Client: The target is the tail terminator from Negativicutes, or possibly one domain of it: MLWWPIAKHLVDFLAAKPEFAEPWQVYPGSKGKAKEYPCVEVQWDQESGLSVHKSNEGGITLWVDVWVPSDEVEPDVVYQQQYEVQRVILDSLRDWSDLLLKDLKVAAKVDCPGIASEGTITRPTFGCSIILTIEWRKSRYV

The starting minibinder is: SKEEKNKKALAKINSLRKQFETSEIKGDDGVRLLLRIRWYLEEIIKMPDLEPEIREYIEKFLGEVKEAFKKVR

Predicted structure:
């Protein structure tokens, strides 16, 4: 079972990226009332493949929520900002997988089965959720 | 098996229903919950050999989620 170490590693990885410098905030889970925008929230959804006989592997689902301000912002600017952030995150997943192996000794296959949104821009913030599946196995030789 | 897959699907649907009924559905947290519920319901409804009664329940539940999106903000 590794959902927290892996989720925390993703938060730290994203927060260190130049693209998420101020004013961006990257949170583990929901920040609630103190939340500042724009932000990314990394949510744990589930862990699968848990067995007393399979402690060296498992599956994790994370939801990476991207919240951008939309109040008094033109729709094309809102969409462009969401798109650019989604691209940054998705294009970084290979590098993140490599760092998971180096830092946590975990071989991970990271996939994105989809991105969920309301379909229309909401106000005063607009959110999209990048859904990630991580199939991990502990490495003996790193 | 078909039976085990339908049992797991129903257990997931019941879990999502509980979250839907017991959570305060407003603001960003409400939006996130509704996106999650919709995502999994739409995934389950694509399952081969899904029992018709479960499919009908999912369709009704998706309708409730759609109405909840109108009120979440």
């Amino acid at each position: 079972m590794l959902w927290w170490p892996i989720a925390k590693h993703l938060v730290d990885f994203l927060a260190a990226k130049p693209e998420f410098a101020e004013p961006w905030q990257v949170y583990p889970g929901s920040k609630g009332k103190a939340k500042e925008y724009p932000c990314v929230e990394v949510q744990w959804d589930q862990e699968s493949g848990l067995s007393v006989h399979k402690s060296n592997e498992g599956g994790i689902t994370l939801w990476v929520d991207v919240w951008v301000p939309s109040d008094e912002v033109e729709p094309d600017v809102v969409y462009q900002q969401q798109y650019e952030v989604q691209r940054v995150i998705l294009d970084s997943l290979r590098d993140w997988s490599d760092l998971l192996l180096k830092d946590l000794k975990v071989a991970a296959k990271v996939d994105c089965p989809g991105i969920a949104s309301e379909g229309t821009i909401t106000r005063p913030t607009f959110g999209c959720s990048i859904i990630l599946t991580i199939e991990w196995r502990k490495s003996r030789y790193v | 098996s078909k039976e085990e897959k339908n049992k797991k699907a129903l257990a997931k649907i019941n879990s999502l229903r509980k979250q839907f009924e017991t959570s305060e559905i407003k603001g960003d947290d409400g939006v996130r919950l509704l996106l999650r519920i919709r995502w999994y319901l739409e995934e389950i409804i694509k399952m081969p050999d899904l029992e018709p009664e479960i499919r009908e329940y999912i369709e009704k539940f998706l309708g409730e989620v759609k109405e909840a999106f109108k009120k979440v903000r």

Consultant: All structures here are computed rather than measured, and so is every verdict on whether a mutation helps, harms or preserves binding.

Client: What does p.Arg32Leu + p.Trp39Tyr do to the binder?

Consultant: The modelled interface deteriorates sharply, so the parent sequence stays. Both positions are in the binder's second helix. Arg32 lies against the target's Gln43 and forms a salt bridge with its Asp65, whereas leucine touches Asp65 and Trp67 with no charge to offer. Trp39 covers the target's Trp63, Pro113, Gly114 and Ile131, but the smaller tyrosine reaches only Trp63 and Ile131. Either loss could matter.

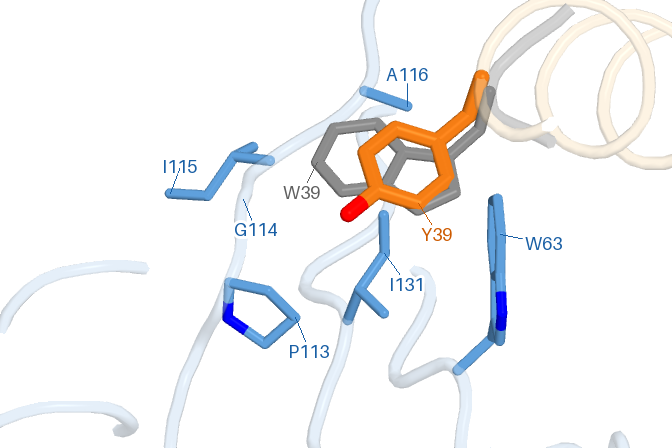
The p.Trp39Tyr site near target Trp63, Pro113, Gly114 and Ile131, with the old side chain gray, the new one orange and target residues blue. In every panel, a dashed line is a polar contact in that particular model; the text counts only contacts that most of the models share.

Client: And p.Arg32Leu + p.Tyr40Asn?

Consultant: This is expected to be a much weaker binder and is dropped. In the parent sequence, Tyr40 rests against the target's Asp45 and hydrogen-bonds to it. Asparagine is shorter and may not reach, while the charge at binder position 32 is gone too. The variant cannot be placed reliably on the target, so its contacts are unknown.

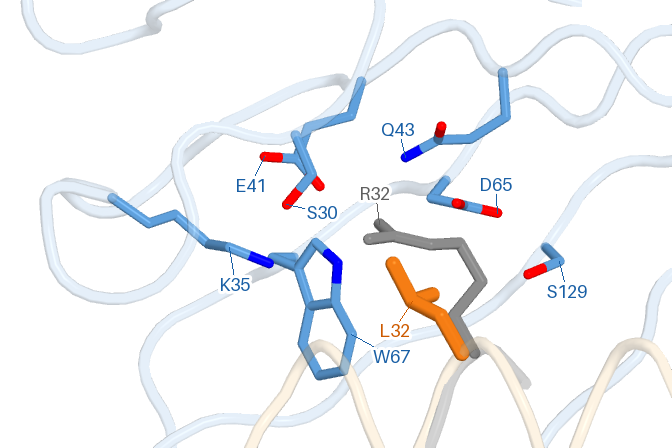
The p.Arg32Leu site with target Gln43, Asp65 and Trp67.

Client: What about p.Val31Trp?

Consultant: It is predicted to destabilize the complex, and valine stays. From the second helix, Val31 touches the target's Trp67. Tryptophan keeps that contact and extends to the target's Glu118 and Thr122, so the contacts alone don't explain the decline. Perhaps the bulky ring fits awkwardly.

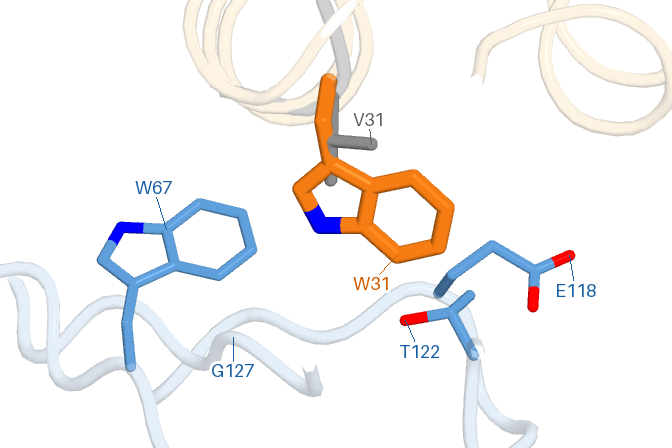
The p.Val31Trp site with target Trp67, Glu118 and Thr122.

Client: How does p.Glu43Gln fare?

Consultant: The modelled interface is essentially unchanged, and the parent sequence is kept. The mutation removes a negative charge from the binder's second helix, but neither side chain makes lasting contact with the target, which probably explains the indifference.

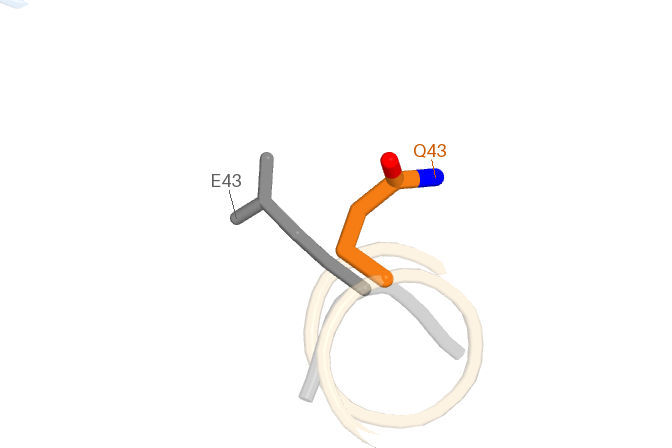
The p.Glu43Gln site, with no target residue near enough to be drawn.

Client: What happens with p.Arg32Leu alone?

Consultant: A much weaker binder is expected, so it is set aside. No dependable bound arrangement emerges. Leucine cannot replace the salt bridge to the target's Asp65, and putting a hydrocarbon beside that carboxylate is probably costly. This mutation could by itself account for the first two rounds, so they say little about its partners.

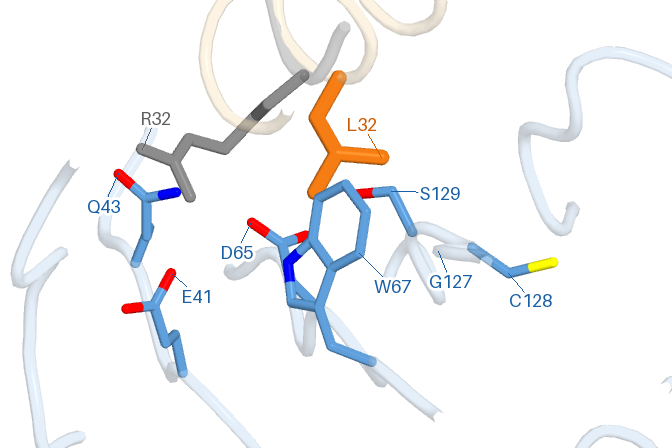
The p.Arg32Leu site with target Glu41, Gln43, Asp65 and Trp67.

Client: And p.Arg32Gln + p.Phe69Leu?

Consultant: The modelled interface deteriorates, and neither mutation is kept. Glutamine still touches the target's Asp65, but loses the salt bridge and the contact with the target's Gln43. In the binder's third helix, leucine lies against the target's Glu118 as Phe69 does. The missing charge is a plausible cause, though this round cannot separate the two mutations.

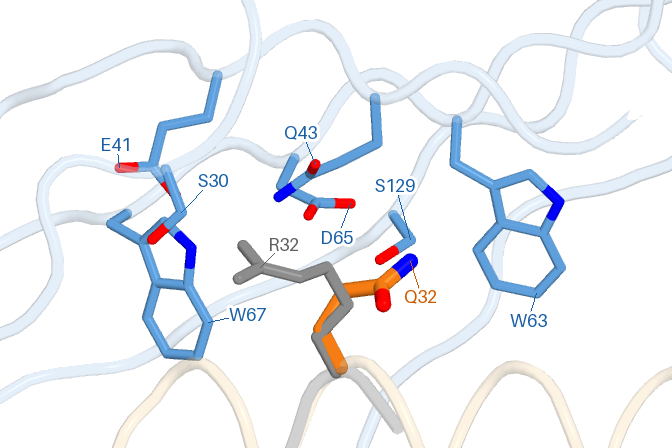
The p.Arg32Gln site with target Gln43, Trp63, Asp65 and Trp67.

Client: What does p.Asp28Ile do?

Consultant: It is predicted to destabilize the complex severely, so aspartate remains. Asp28, in the second helix, forms a salt bridge with the target's Lys35, hydrogen-bonds to its Tyr37 and Thr125, and touches its Trp67. Isoleucine still sits against Tyr37 and Trp67 but makes none of the polar links. Nonpolar contact apparently cannot substitute for them.

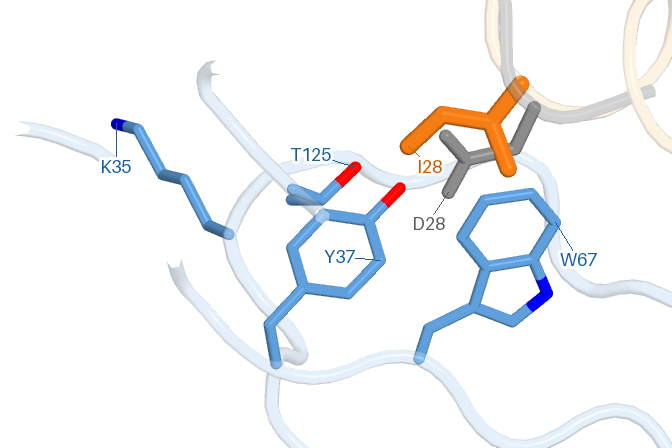
The p.Asp28Ile site with target Lys35, Tyr37, Trp67 and Thr125.

Client: How about p.Arg32Leu + p.Phe69Lys?

Consultant: The pair is expected to make a far weaker binder and is discarded. In principle, a lysine replacing Phe69 could pair with the target's Glu118, but the prediction gives no trustworthy placement in which to check. Whatever it offers does not offset leucine at binder position 32.

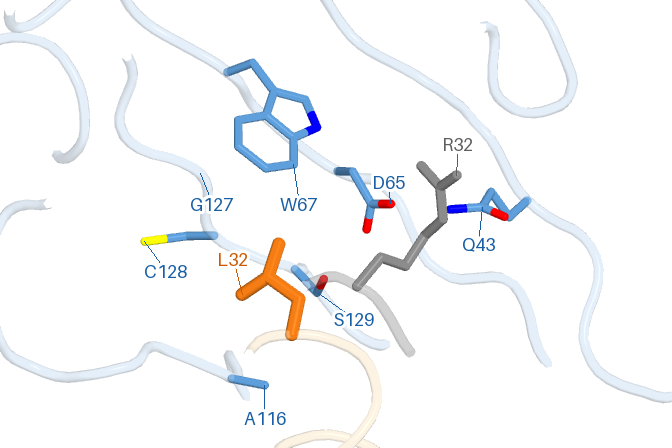
The p.Arg32Leu site with target Gln43, Asp65, Trp67 and Ser129.

Client: What comes of p.Arg36Tyr + p.Glu43Gln?

Consultant: The modelled interface improves, and both mutations enter the parent sequence. Arg36, in the second helix, touches the target's Trp63 and forms a salt bridge with its Asp45. Tyrosine contacts both, trading the salt bridge for a hydrogen bond, and its ring may suit the neighbouring tryptophan better. The binder's Arg32 also shifts from the target's Gln43 to Trp63. Since p.Glu43Gln is neutral alone and still makes no lasting contact, tyrosine is the likely source of the gain.

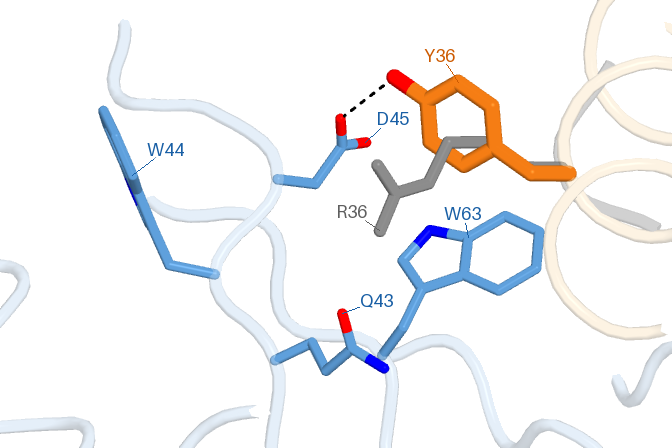
The p.Arg36Tyr site with target Gln43, Asp45 and Trp63.

Client: And p.Arg32Ser on that background?

Consultant: Serine is predicted to destabilize the complex greatly and is not adopted. Arg32 now lies against the target's Trp63 while keeping its salt bridge to Asp65. The variant's position on the target is uncertain, but a short, neutral side chain presumably lacks both the reach and the charge for that job.

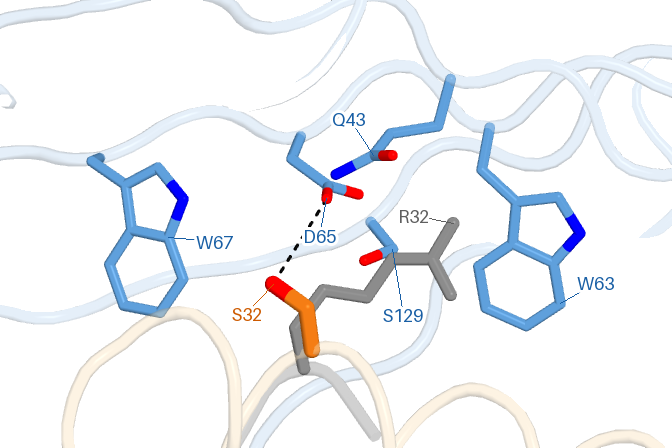
The p.Arg32Ser site with target Trp63, Asp65 and Trp67.

Client: What about p.Arg73Gln?

Consultant: The result is expected to be a weaker binder, so arginine stays. From the loop at the binder's C-terminus, Arg73 hydrogen-bonds to the target's Thr122 and to both the side chain and backbone of its Thr125. Glutamine holds only Thr122, and the binder's Arg32 also loses some contact with the target's Asp65. Arginine's length and multiple hydrogen-bond donors seem useful here.

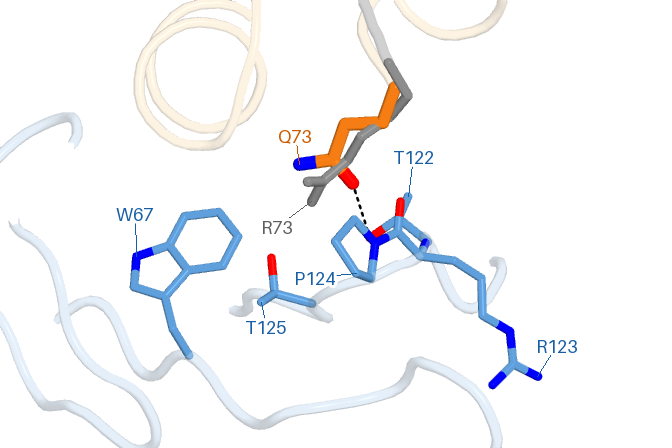
The p.Arg73Gln site with target Thr122, Arg123, Pro124 and Thr125.

Client: How does p.Arg32Lys turn out?

Consultant: It is predicted to stabilize the complex and joins the parent sequence. Lysine keeps the salt bridge to the target's Asp65 while giving up arginine's contact with Trp63. That supports positive charge as the main requirement. The contacts don't show why lysine does better, though its slimmer tip may fit more easily.

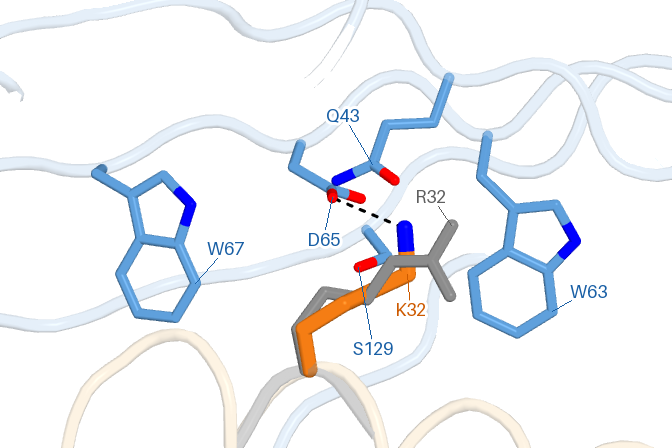
The p.Arg32Lys site with target Gln43, Trp63, Asp65 and Trp67.

Client: And p.Leu35Gly + p.Phe69Ile?

Consultant: The modelled interface deteriorates drastically, and neither is carried forward. The binder's Leu35, in the second helix, covers the target's Ala116 and Ser117. Glycine removes that side chain and tends to loosen helices, while isoleucine replaces the ring that meets the target's Glu118. With no reliable bound structure, these explanations are tentative and the blame cannot be divided.

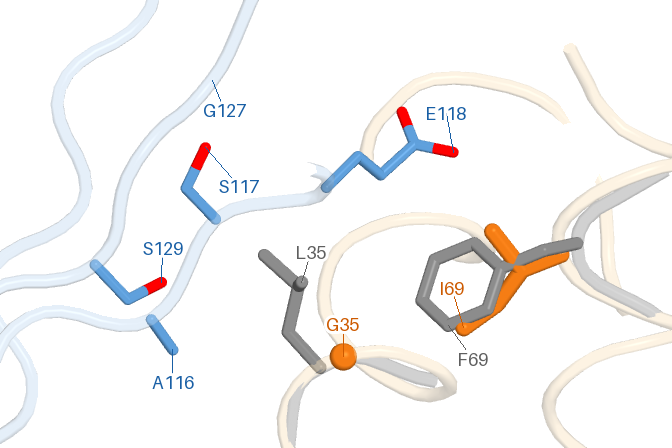
The p.Leu35Gly + p.Phe69Ile variant overlaid on the parent sequence's pose, with target Ala116, Ser117 and Glu118.

Client: What does p.Phe69Met do?

Consultant: A weaker binder is expected, and phenylalanine remains. Methionine fails to keep steady contact with the target's Glu118, and a salt bridge that the parent sequence now has between binder Asp29 and target Lys35 disappears. A rigid ring may hold this contact better than a flexible chain.

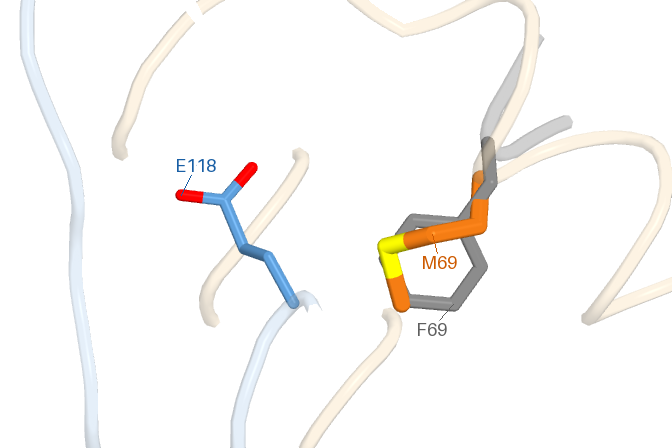
The p.Phe69Met site with target Glu118.

Client: What about p.Tyr36Arg + p.Ile58Leu?

Consultant: Together they are predicted to destabilize the complex markedly, so the parent sequence stands. Arginine regains its salt bridge to the target's Asp45 and touches Trp63, but the binder's Tyr40 loses contact with that tryptophan, and binder Asp29 loses its bridge to target Lys35. Position 58, in the binder's third helix, has no persistent target contact with either residue. The result fits a preference for Tyr36, although leucine could be disturbing the binder's own fold.

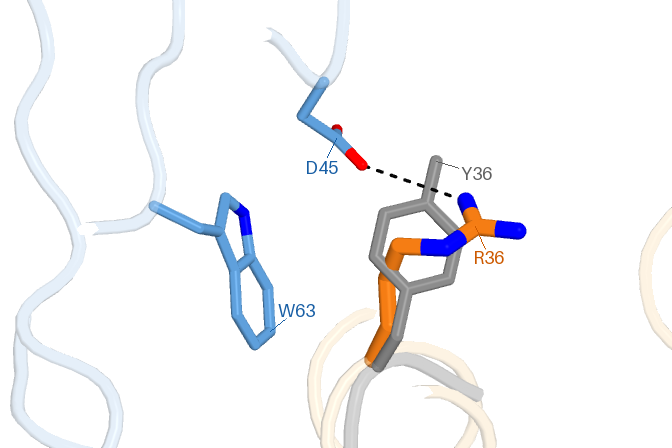
The p.Tyr36Arg site with target Asp45 and Trp63.

Client: And p.Trp39Phe?

Consultant: The modelled interface deteriorates a great deal, so tryptophan stays. Phenylalanine retains the target's Trp63, Pro113 and Ile131 but misses Gly114, and the bridge from binder Asp29 to target Lys35 goes again. Tyrosine also misses Gly114 in the first round, suggesting that this patch needs tryptophan's larger ring system.

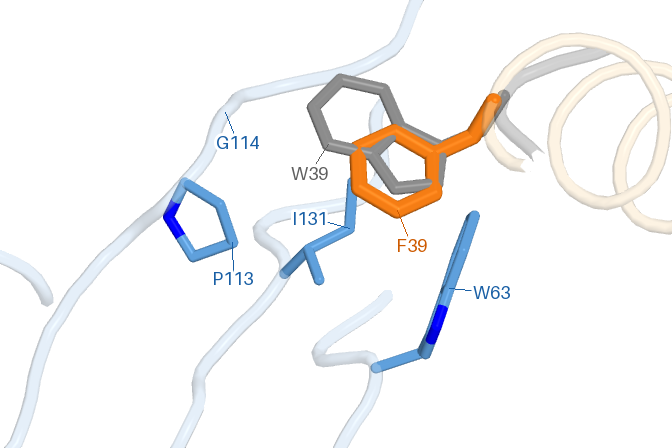
The p.Trp39Phe site with target Trp63, Pro113, Gly114 and Ile131.

Client: Which design comes out best overall?

Consultant: The one carrying p.Arg32Lys + p.Arg36Tyr + p.Glu43Gln. Its interface is modelled with confidence, and it is expected to be a much stronger binder than the starting design. Its sequence is: SKEEKNKKALAKINSLRKQFETSEIKGDDGVKLLLYIRWYLEQIIKMPDLEPEIREYIEKFLGEVKEAFKKVR

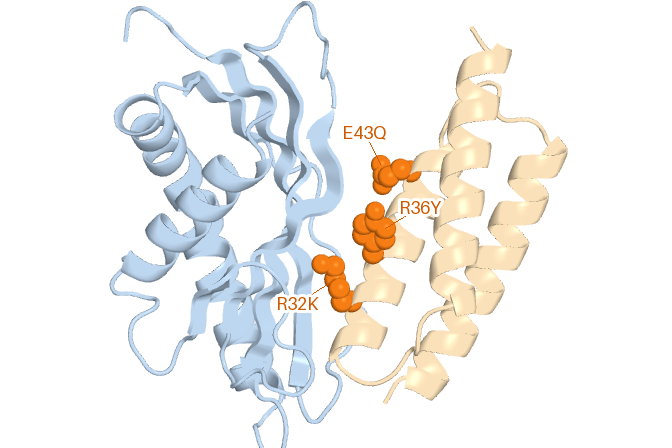
The final complex, with the target pale blue, the binder pale orange and side chains that differ from the start as orange spheres.

Client: What does this target want from a binder?

Consultant: The predictions favor an interface carried by the binder's second helix, with matched charges beside aromatic packing. They favor aspartate at binder position 28 for the target's Lys35, Tyr37 and Thr125, and a positive charge at 32, preferably lysine, for its Asp65. Tyrosine at binder position 36 appears to suit the target's Asp45 and Trp63, and tryptophan at 39 spans its Trp63, Pro113, Gly114 and Ile131. Beyond that helix, the binder does best with Phe69 against target Glu118 and Arg73 bonding to target Thr125.

The binder's Leu35 and Tyr40 look worth keeping, though neither is mutated alone. Its Asp29, which pairs with target Lys35, and Arg38, which bonds to the backbone of target Ser117, are untested, while its position 43 accepts glutamate or glutamine.

The predictions argue against a neutral residue at binder position 32, a hydrophobic replacement for Asp28, a smaller ring at 39, methionine at 69, glutamine at 73, and a bulky tryptophan in place of the compact Val31.